# Binder variants against a YppF-like protein

The target was a YppF-like protein from Bacillaceae.

Target sequence: MSVQNLINAFNEVKGRKPATADELLDFVQVNYLRGSLSLYEYQNYFKELHAQGAKKPEYFPHEELKAF

Starting binder sequence: PSPAERRAENAMNVWWLRQAHDLFTAFADILEARARTPRAKRMVRRLKRMIREFKRLTDRYDRSGSPDDSFRVFRFAEEVGDQAEATAAEVWAQ

Structure prediction before any mutation:
């Protein structure tokens, strides 16, 4: 599974391209908790994004987690 | 893989484990605030105990860099995720 597929999924849900790789990390975390990603998909996406220069998210997606 | 490559891989794994710990912690806090029944509250308490154990195992792996410690913490991450899912299902159904 590729980072481009993740970007495409983000665009479908949010109606825009992600502004940063850290936004993609947040998106991955939410999708994991919602059951849309396995733990191994979550781990692999984080590792791939980190290899491309992504860092720890500057904000945690608290609002999306509260809306569960 | 070289010793430098192994150290880099371990650092990446620990970094990811720290991110997962932060996520589990934030989610458990949200579930705790919403849990109303004794069953939901018990499941939240169990989840929080498991998150503390997950941190302890992460710290052990961070110190040792050993394959055995890596295997142990990644297997436990699966268990924490399963408990989080079960707890969320209980809290949302209450």
């Amino acid at each position: 599974m590729s980072v481009q597929n993740l970007i495409n999924a983000f665009n479908e849900v949010k109606g825009r391209k992600p502004a940063t790789a850290d936004e993609l990390l947040d998106f991955v975390q939410v999708n994991y908790l919602r059951g849309s990603l396995s733990l191994y998909e979550y781990q692999n996406y984080f590792k791939e994004l980190h290899a491309q220069g992504a860092k720890k998210p500057e904000y945690f997606p608290h609002e999306e987690l509260k809306a569960f | 893989p070289s010793p430098a490559e192994r150290r880099a891989e371990n650092a990446m794994n620990v970094w990811w484990l720290r991110q997962a710990h932060d996520l589990f912690t934030a989610f458990a806090d949200i579930l705790e605030a919403r849990a109303r029944t004794p069953r939901a509250k018990r499941m939240v308490r169990r989840l929080k105990r498991m998150i503390r154990e997950f941190k302890r195992l992460t710290d052990r792996y961070d110190r040792s860099g050993s394959p055995d410690d890596s295997f142990r913490v990644f297997r436990f991450a699966e268990e924490v995720g399963d408990q989080a899912e079960a707890t969320a299902a209980e809290v949302w159904a209450q």

All structures and binding effects described here were predicted by computation, not measured.

## Design 1: E78→M

In mutant E78→M, predicted target binding was greatly diminished. On helix 3 of the starting binder, E78 lay against target L39 and Y40 and hydrogen-bonded to Y40. With methionine, the binder could not be placed reliably. Losing that hydrogen bond may have mattered in this particular background, but the cause remained uncertain. The starting sequence stayed the parent, the best design so far and the basis for the next swap.

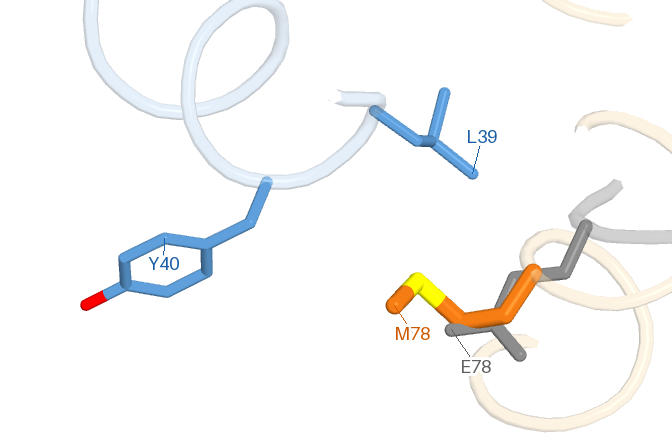
E78→M, with the old side chain in gray, the new one in orange and target L39 and Y40 in blue. These views use one predicted model apiece and draw its polar contacts as dashes; only those that persist from model to model count as bonds in the text.

## Design 2: F74→Q and E78→V

Under F74→Q and E78→V, modelled binding to the target was worse. In the parent, these helix 3 residues met neighboring parts of the target, F74 at Q43 and E78 at L39 and Y40. The variant had no dependable docked arrangement, so neither swap could be singled out. Both were dropped.

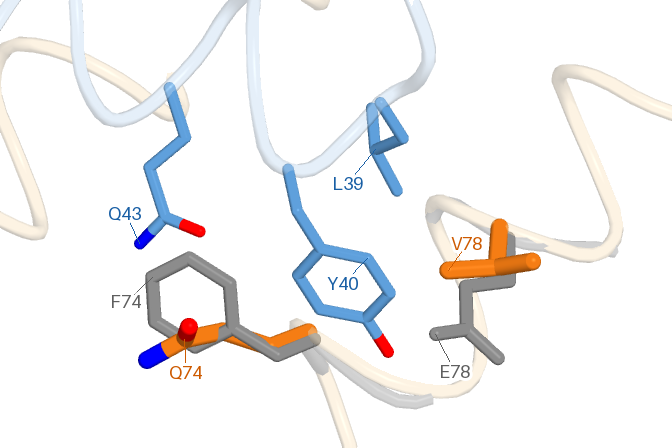
F74→Q and E78→V laid onto the parent's pose, near target L39, Y40 and Q43.

## Design 3: E85→R

For E85→R, the computed binding verdict was strongly favorable. E85, on helix 3, had made no lasting contact with the target. Arginine hydrogen-bonded to the backbone of target Y32 and rested against L33 and G35. Its length and hydrogen-bond donors probably suited the end of this target helix, where backbone carbonyls offer acceptors that glutamate cannot use.

Elsewhere, binder N13 gained a hydrogen bond to target Q43, and binder L23 and F27 reached target Y59 and F60, respectively. Binder R34 lost its bond to the backbone of target K66. This design became the parent.

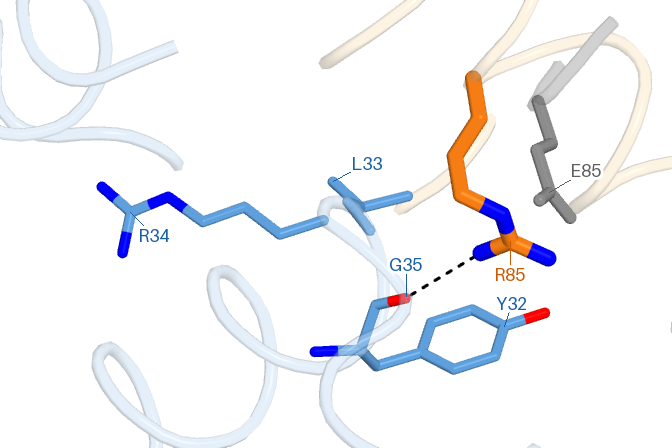
E85→R beside target Y32, L33, R34 and G35.

## Design 4: W16→K

Mutant W16→K had diminished predicted binding. On helix 1, W16 had covered target L39, Y42, Q43 and F46, whereas lysine touched only Q43. A slender, charged side chain was probably a poor cover for this largely nonpolar patch. Binder W15 picked up target K47, but binder N13 lost its hydrogen bonds to target Q43 and K47, and binder F74 also left Q43. The swap was discarded.

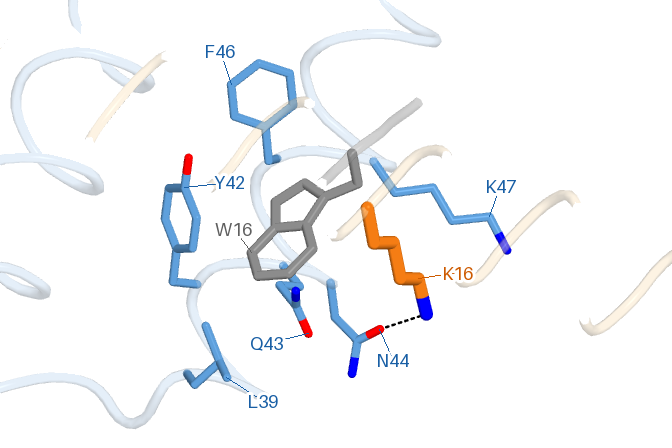
W16→K among target L39, Y42, Q43, F46 and K47.

## Design 5: W16→F

Under W16→F, binding was predicted to be better. Phenylalanine kept the tryptophan's contacts with target L39, Y42, Q43 and F46. Binder M12 gained contact with target H50, while binder L23 and F27 let go of target Y59 and F60. Together with the lysine result, this suggested that the patch favored an aromatic ring and accommodated the smaller one more comfortably. F16 was carried forward in the new parent.

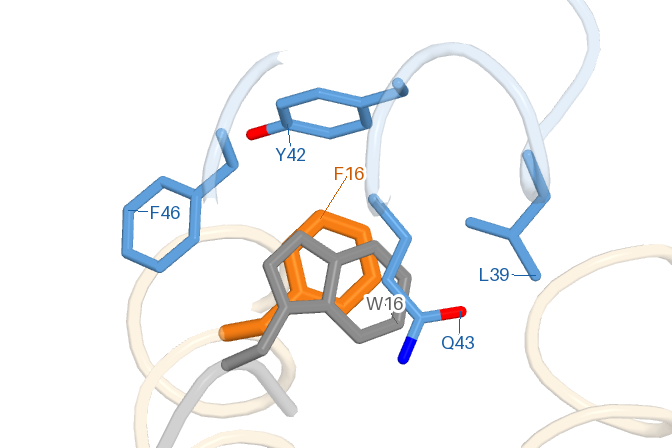
W16→F with target L39, Y42, Q43 and F46.

## Design 6: F74→S

For F74→S, the modelled binding verdict was neutral. The helix 3 phenylalanine had leaned on target Q43, while serine only grazed target L39. A ring lying against a polar side chain apparently added little in this parent, which was retained.

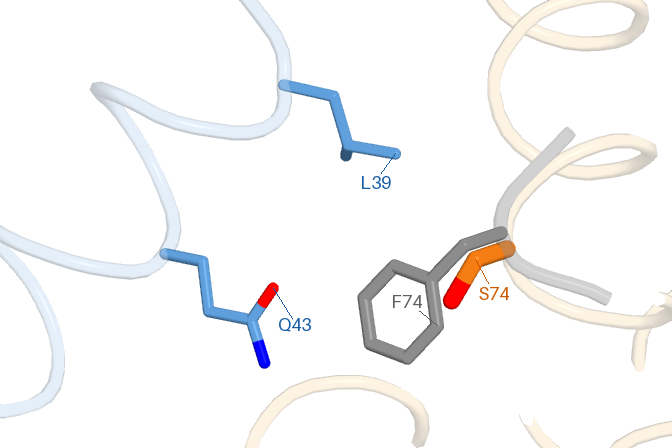
F74→S near target L39 and Q43.

## Design 7: W15→L and W92→D

In the mutant carrying W15→L and W92→D, predicted binding was enhanced. On helix 1, W15 had touched target F46 and H50, and leucine kept only F46. Near the end of helix 3, W92 had met target F68, whereas aspartate found no regular partner. Binder Q19 gained contact with target L25, and binder D22 lost a salt bridge to target K56.

These contacts did not readily explain the gain. A smaller residue at position 15 may have let helix 1 settle better, but neither swap was tested alone. Both passed into the new parent.

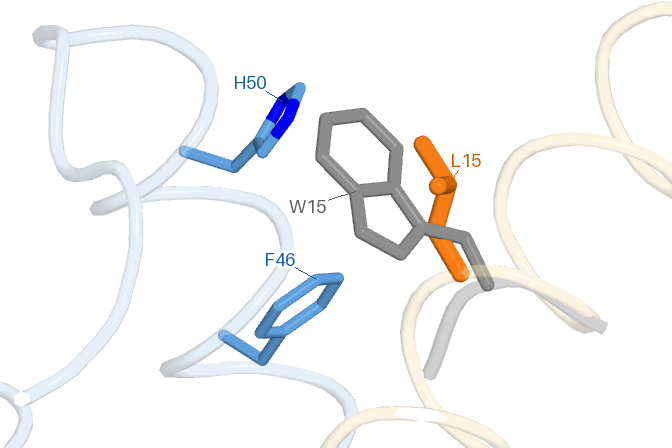
W15→L beside target F46 and H50.

## Design 8: F24→L

Under F24→L, computed binding was essentially unaffected. F24, on helix 1, had rested against target Y32, and leucine merely brushed target L33. Binder Q19 also lost touch with target L25. The pairing of aromatic rings therefore seemed dispensable, although removing it brought no benefit, and the parent kept F24.

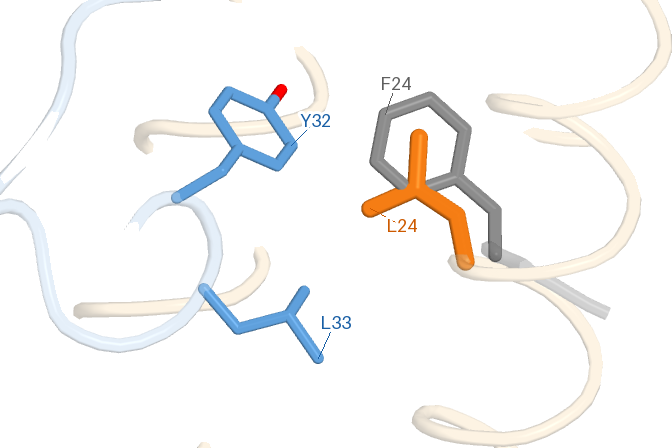
F24→L with target Y32 and L33.

## Design 9: A77→F

The predicted binding verdict on A77→F was neutral. Alanine on helix 3 had touched target L39, and the ring extended that contact to Y32 and Y42. Binder F24 gained target L33, while binder Q19 lost target L25. Covering more nonpolar surface was evidently not enough to improve the design, and the swap was not kept.

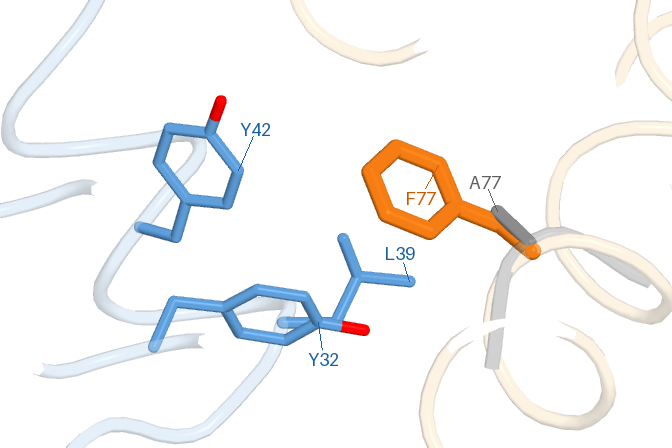
A77→F among target Y32, L39 and Y42.

## Design 10: R34→Q

Mutant R34→Q preserved modelled binding. Binder R34, late in helix 1, only skimmed target L65, K66 and F68, and glutamine skimmed K66 alone. Binder Q19 again lost target L25. The arginine's hydrogen bond to the target backbone had already gone in design 3, so there was probably little left to lose. The parent stood.

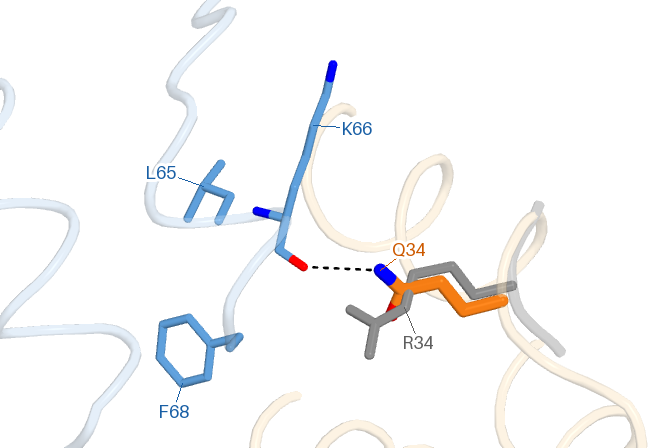
Binder R34→Q near target L65, K66 and F68.

## Design 11: Q19→I and A77→M

Under Q19→I and A77→M, expected binding was about the same. On helix 1, Q19 had contacted target L25 and F46 and hydrogen-bonded to Q29. Isoleucine, whose side chain cannot form such a bond, kept only F46. Methionine at binder position 77 reached beyond target L39 to Y32 and Y42, and binder F24 gained target L33. The changes may have offset each other, or each may have mattered little. Neither swap was kept.

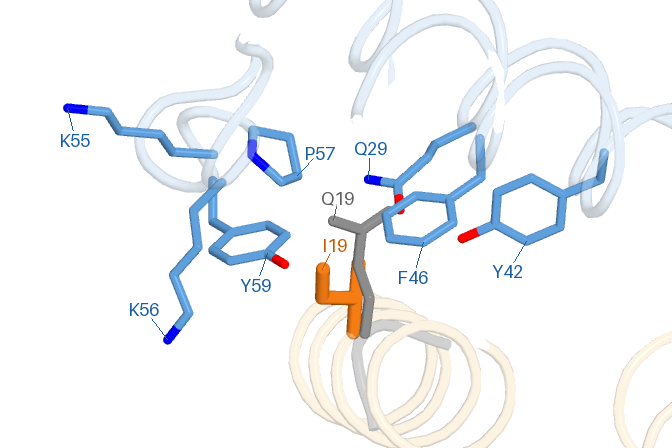
Q19→I with surrounding target residues, including Q29, Y42, F46 and K56.

## Design 12: E78→A

For E78→A, the computed binding verdict was neutral. In this parent, E78 lay against target L39 without its original hydrogen bond to Y40, and alanine retained a faint contact with L39. The contrast with design 1 could have reflected the smaller replacement, or a parent now supported by binder R85. The parent kept E78.

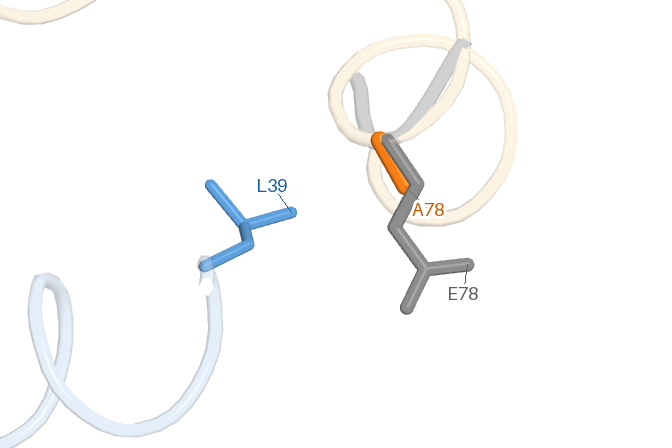
E78→A beside target L39.

## Design 13: E9→G and E78→R

In the mutant with E9→G and E78→R, predicted binding was sharply diminished. On helix 1, E9 had formed a salt bridge with target K47, whereas glycine scarcely reached target F46 and H50. Arginine at binder position 78 left target L39 for Y32 and G35 and hydrogen-bonded to the backbone of L37.

The whole binder shifted. Its F16 gained target Q29 and L33, and its A20 also met L33, but its M12, N13 and L15 lost their respective contacts with target K47, Q43 and F46. Glycine may have loosened the helix, or the charge reversal may have drawn the binder out of position. These effects could not be separated, and both swaps were dropped.

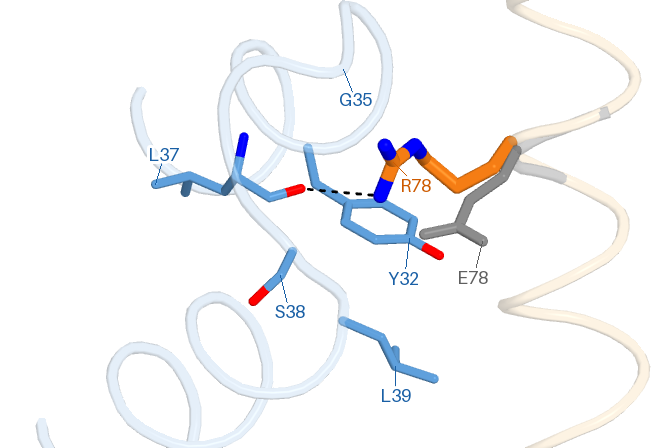
E78→R with the parent laid onto the new pose, near target Y32, G35, L37 and L39.

## Design 14: M12→L and I30→M

Under M12→L and I30→M, both on helix 1, modelled binding was largely unaffected. Leucine matched the contacts of M12 with target F46, K47 and H50, as a similarly sized nonpolar residue might. I30 had touched target H62 and L65, and methionine kept only L65. Binder Q19 lost both target L25 and its hydrogen bond to target Q29, apparently at little net cost. The parent was unchanged.

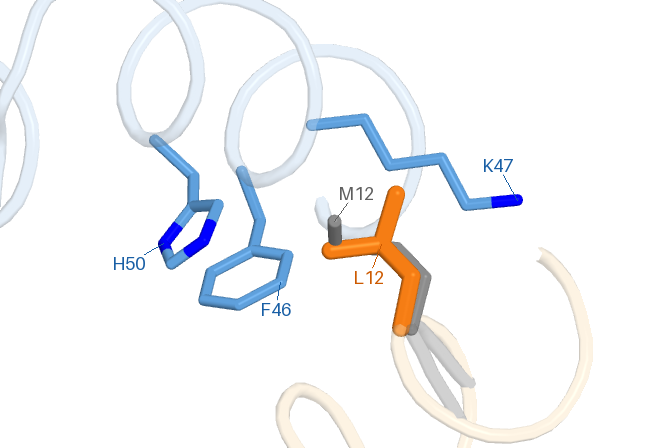
M12→L with target F46, K47 and H50.

## Design 15: E9→F

The predicted binding verdict on E9→F was neutral. Phenylalanine replaced the salt bridge to target K47 with a glancing contact. Binder D22 and E78 gained target Y59 and Y40, respectively, and binder Q19 lost target L25. The salt bridge thus seemed optional, making its loss an unlikely sole cause of the result in design 13. The swap was not adopted.

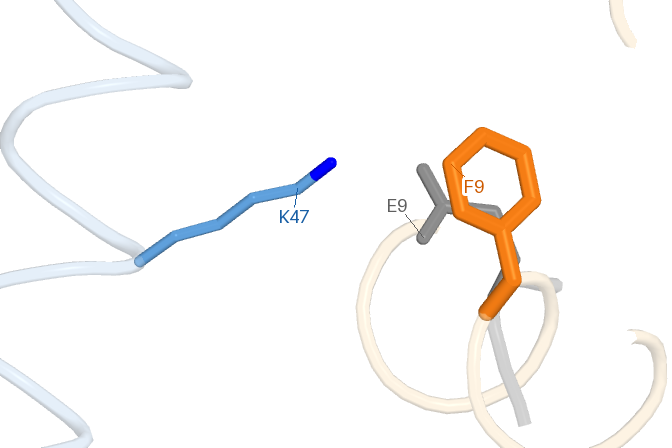
E9→F beside target K47.

## Design 16: A20→L and R34→F

The mutant with A20→L and R34→F preserved computed binding. In the middle of helix 1, A20 had hardly reached target Y42, while leucine sat against both Y32 and Y42. Phenylalanine at binder position 34 gave up the arginine's light contacts with target L65, K66 and F68. Binder A77 lost target L39 and binder Q19 lost target L25, so the new packing may simply have replaced old packing. Neither swap was carried forward.

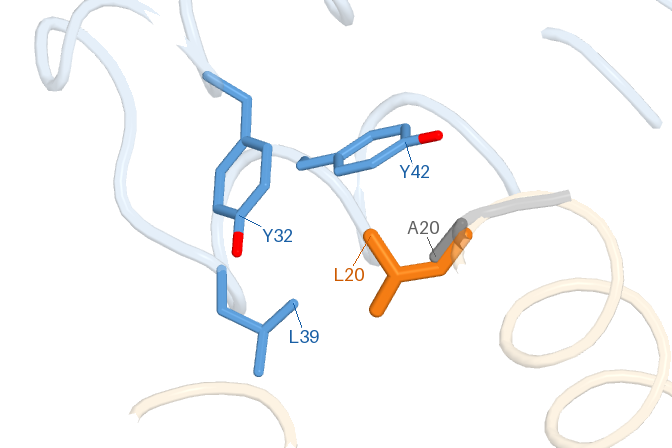
A20→L among target Y32, L39 and Y42.

## Design 17: F24→V

Under F24→V, predicted binding hardly changed. Like leucine before it, valine gave up target Y32 and only grazed L33, and binder Q19 lost target L25. This strengthened the inference that a smaller nonpolar side chain sufficed at position 24. The parent stayed as it was.

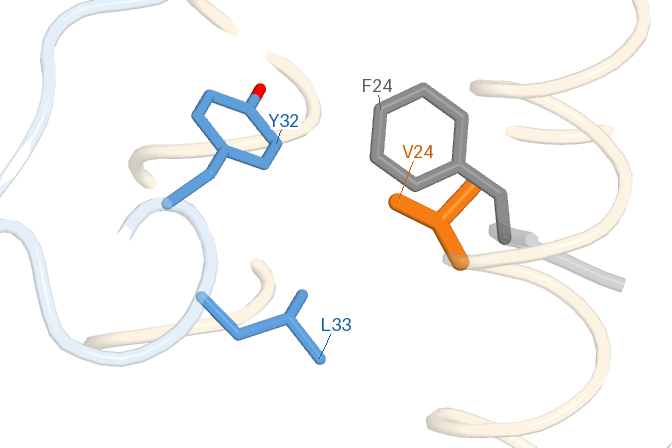
F24→V near target Y32 and L33.

## Design 18: M12→V

For M12→V, the modelled binding verdict was neutral. Methionine had spanned target F46, K47 and H50, but the shorter valine reached only K47. Binder E78 gained target Y40. With leucine also tolerated, position 12 did not appear to need methionine's full reach. The parent kept M12.

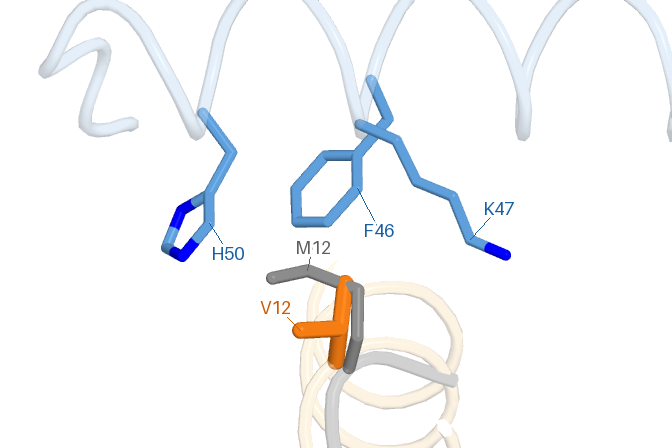
M12→V beside target F46, K47 and H50.

## Design 19: Q19→T

In mutant Q19→T, predicted binding was preserved. Threonine stayed against target F46 but lost the contact with L25 and the hydrogen bond to Q29. Binder L15 gained target H50. As in design 11, glutamine's hydrogen bond looked replaceable. The parent was retained.

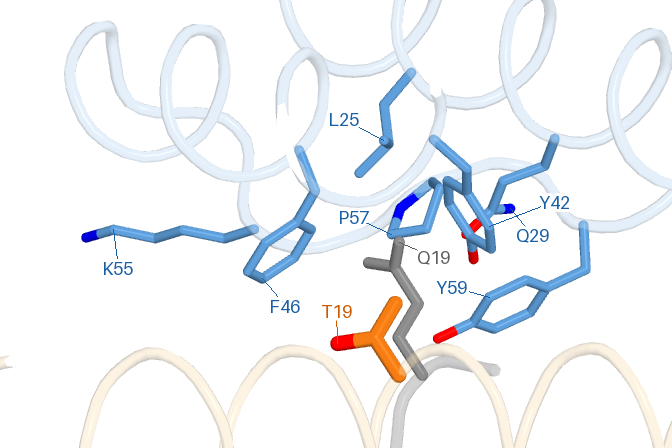
Q19→T with surrounding target residues, including L25, Q29, Y42 and F46.

## The combination of W15→L, W16→F, E85→R and W92→D

Design 7 ranked best overall. Its predicted binding was far better than that of the starting binder, and its interface was modelled with confidence.

Final binder sequence: PSPAERRAENAMNVLFLRQAHDLFTAFADILEARARTPRAKRMVRRLKRMIREFKRLTDRYDRSGSPDDSFRVFRFAEEVGDQARATAAEVDAQ

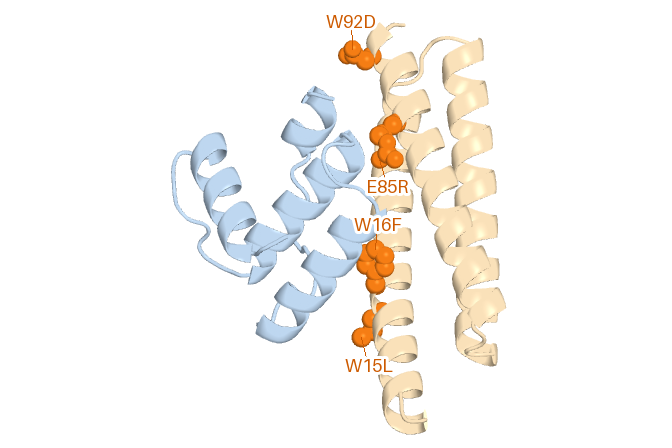
The whole final complex, with the target in pale blue, the binder in pale orange and the side chains that differ from the start as orange spheres.

## What the target wanted from a binder

The predictions most clearly favored an aromatic residue at binder position 16, phenylalanine over tryptophan, to cover target L39, Y42, Q43 and F46, and arginine at position 85 to reach the backbone of target Y32. Leucine at 15 and aspartate at 92 were favored as a pair over the original tryptophans.

Helix 1 carried most of the modelled interface. Its polar N13 hydrogen-bonded to target Q43 and K47, its nonpolar L23 lay against target Q29, L33, Y42 and F60, and its F27 met target L33, L65 and F68. These positions were never swapped, so their preferences remained untested. Binder positions 12, 19, 20, 24, 30, 34 and 77 tolerated the replacements tried, some only in pairs, and extra bulk at 20 or 77 brought no evident gain.

The predictions argued against lysine at position 16 and for caution at 78. Alanine was tolerated there in a later parent, but methionine fared very poorly in the starting binder. The combinations of E78→V with F74→Q and, especially, E78→R with E9→G were also ones to avoid.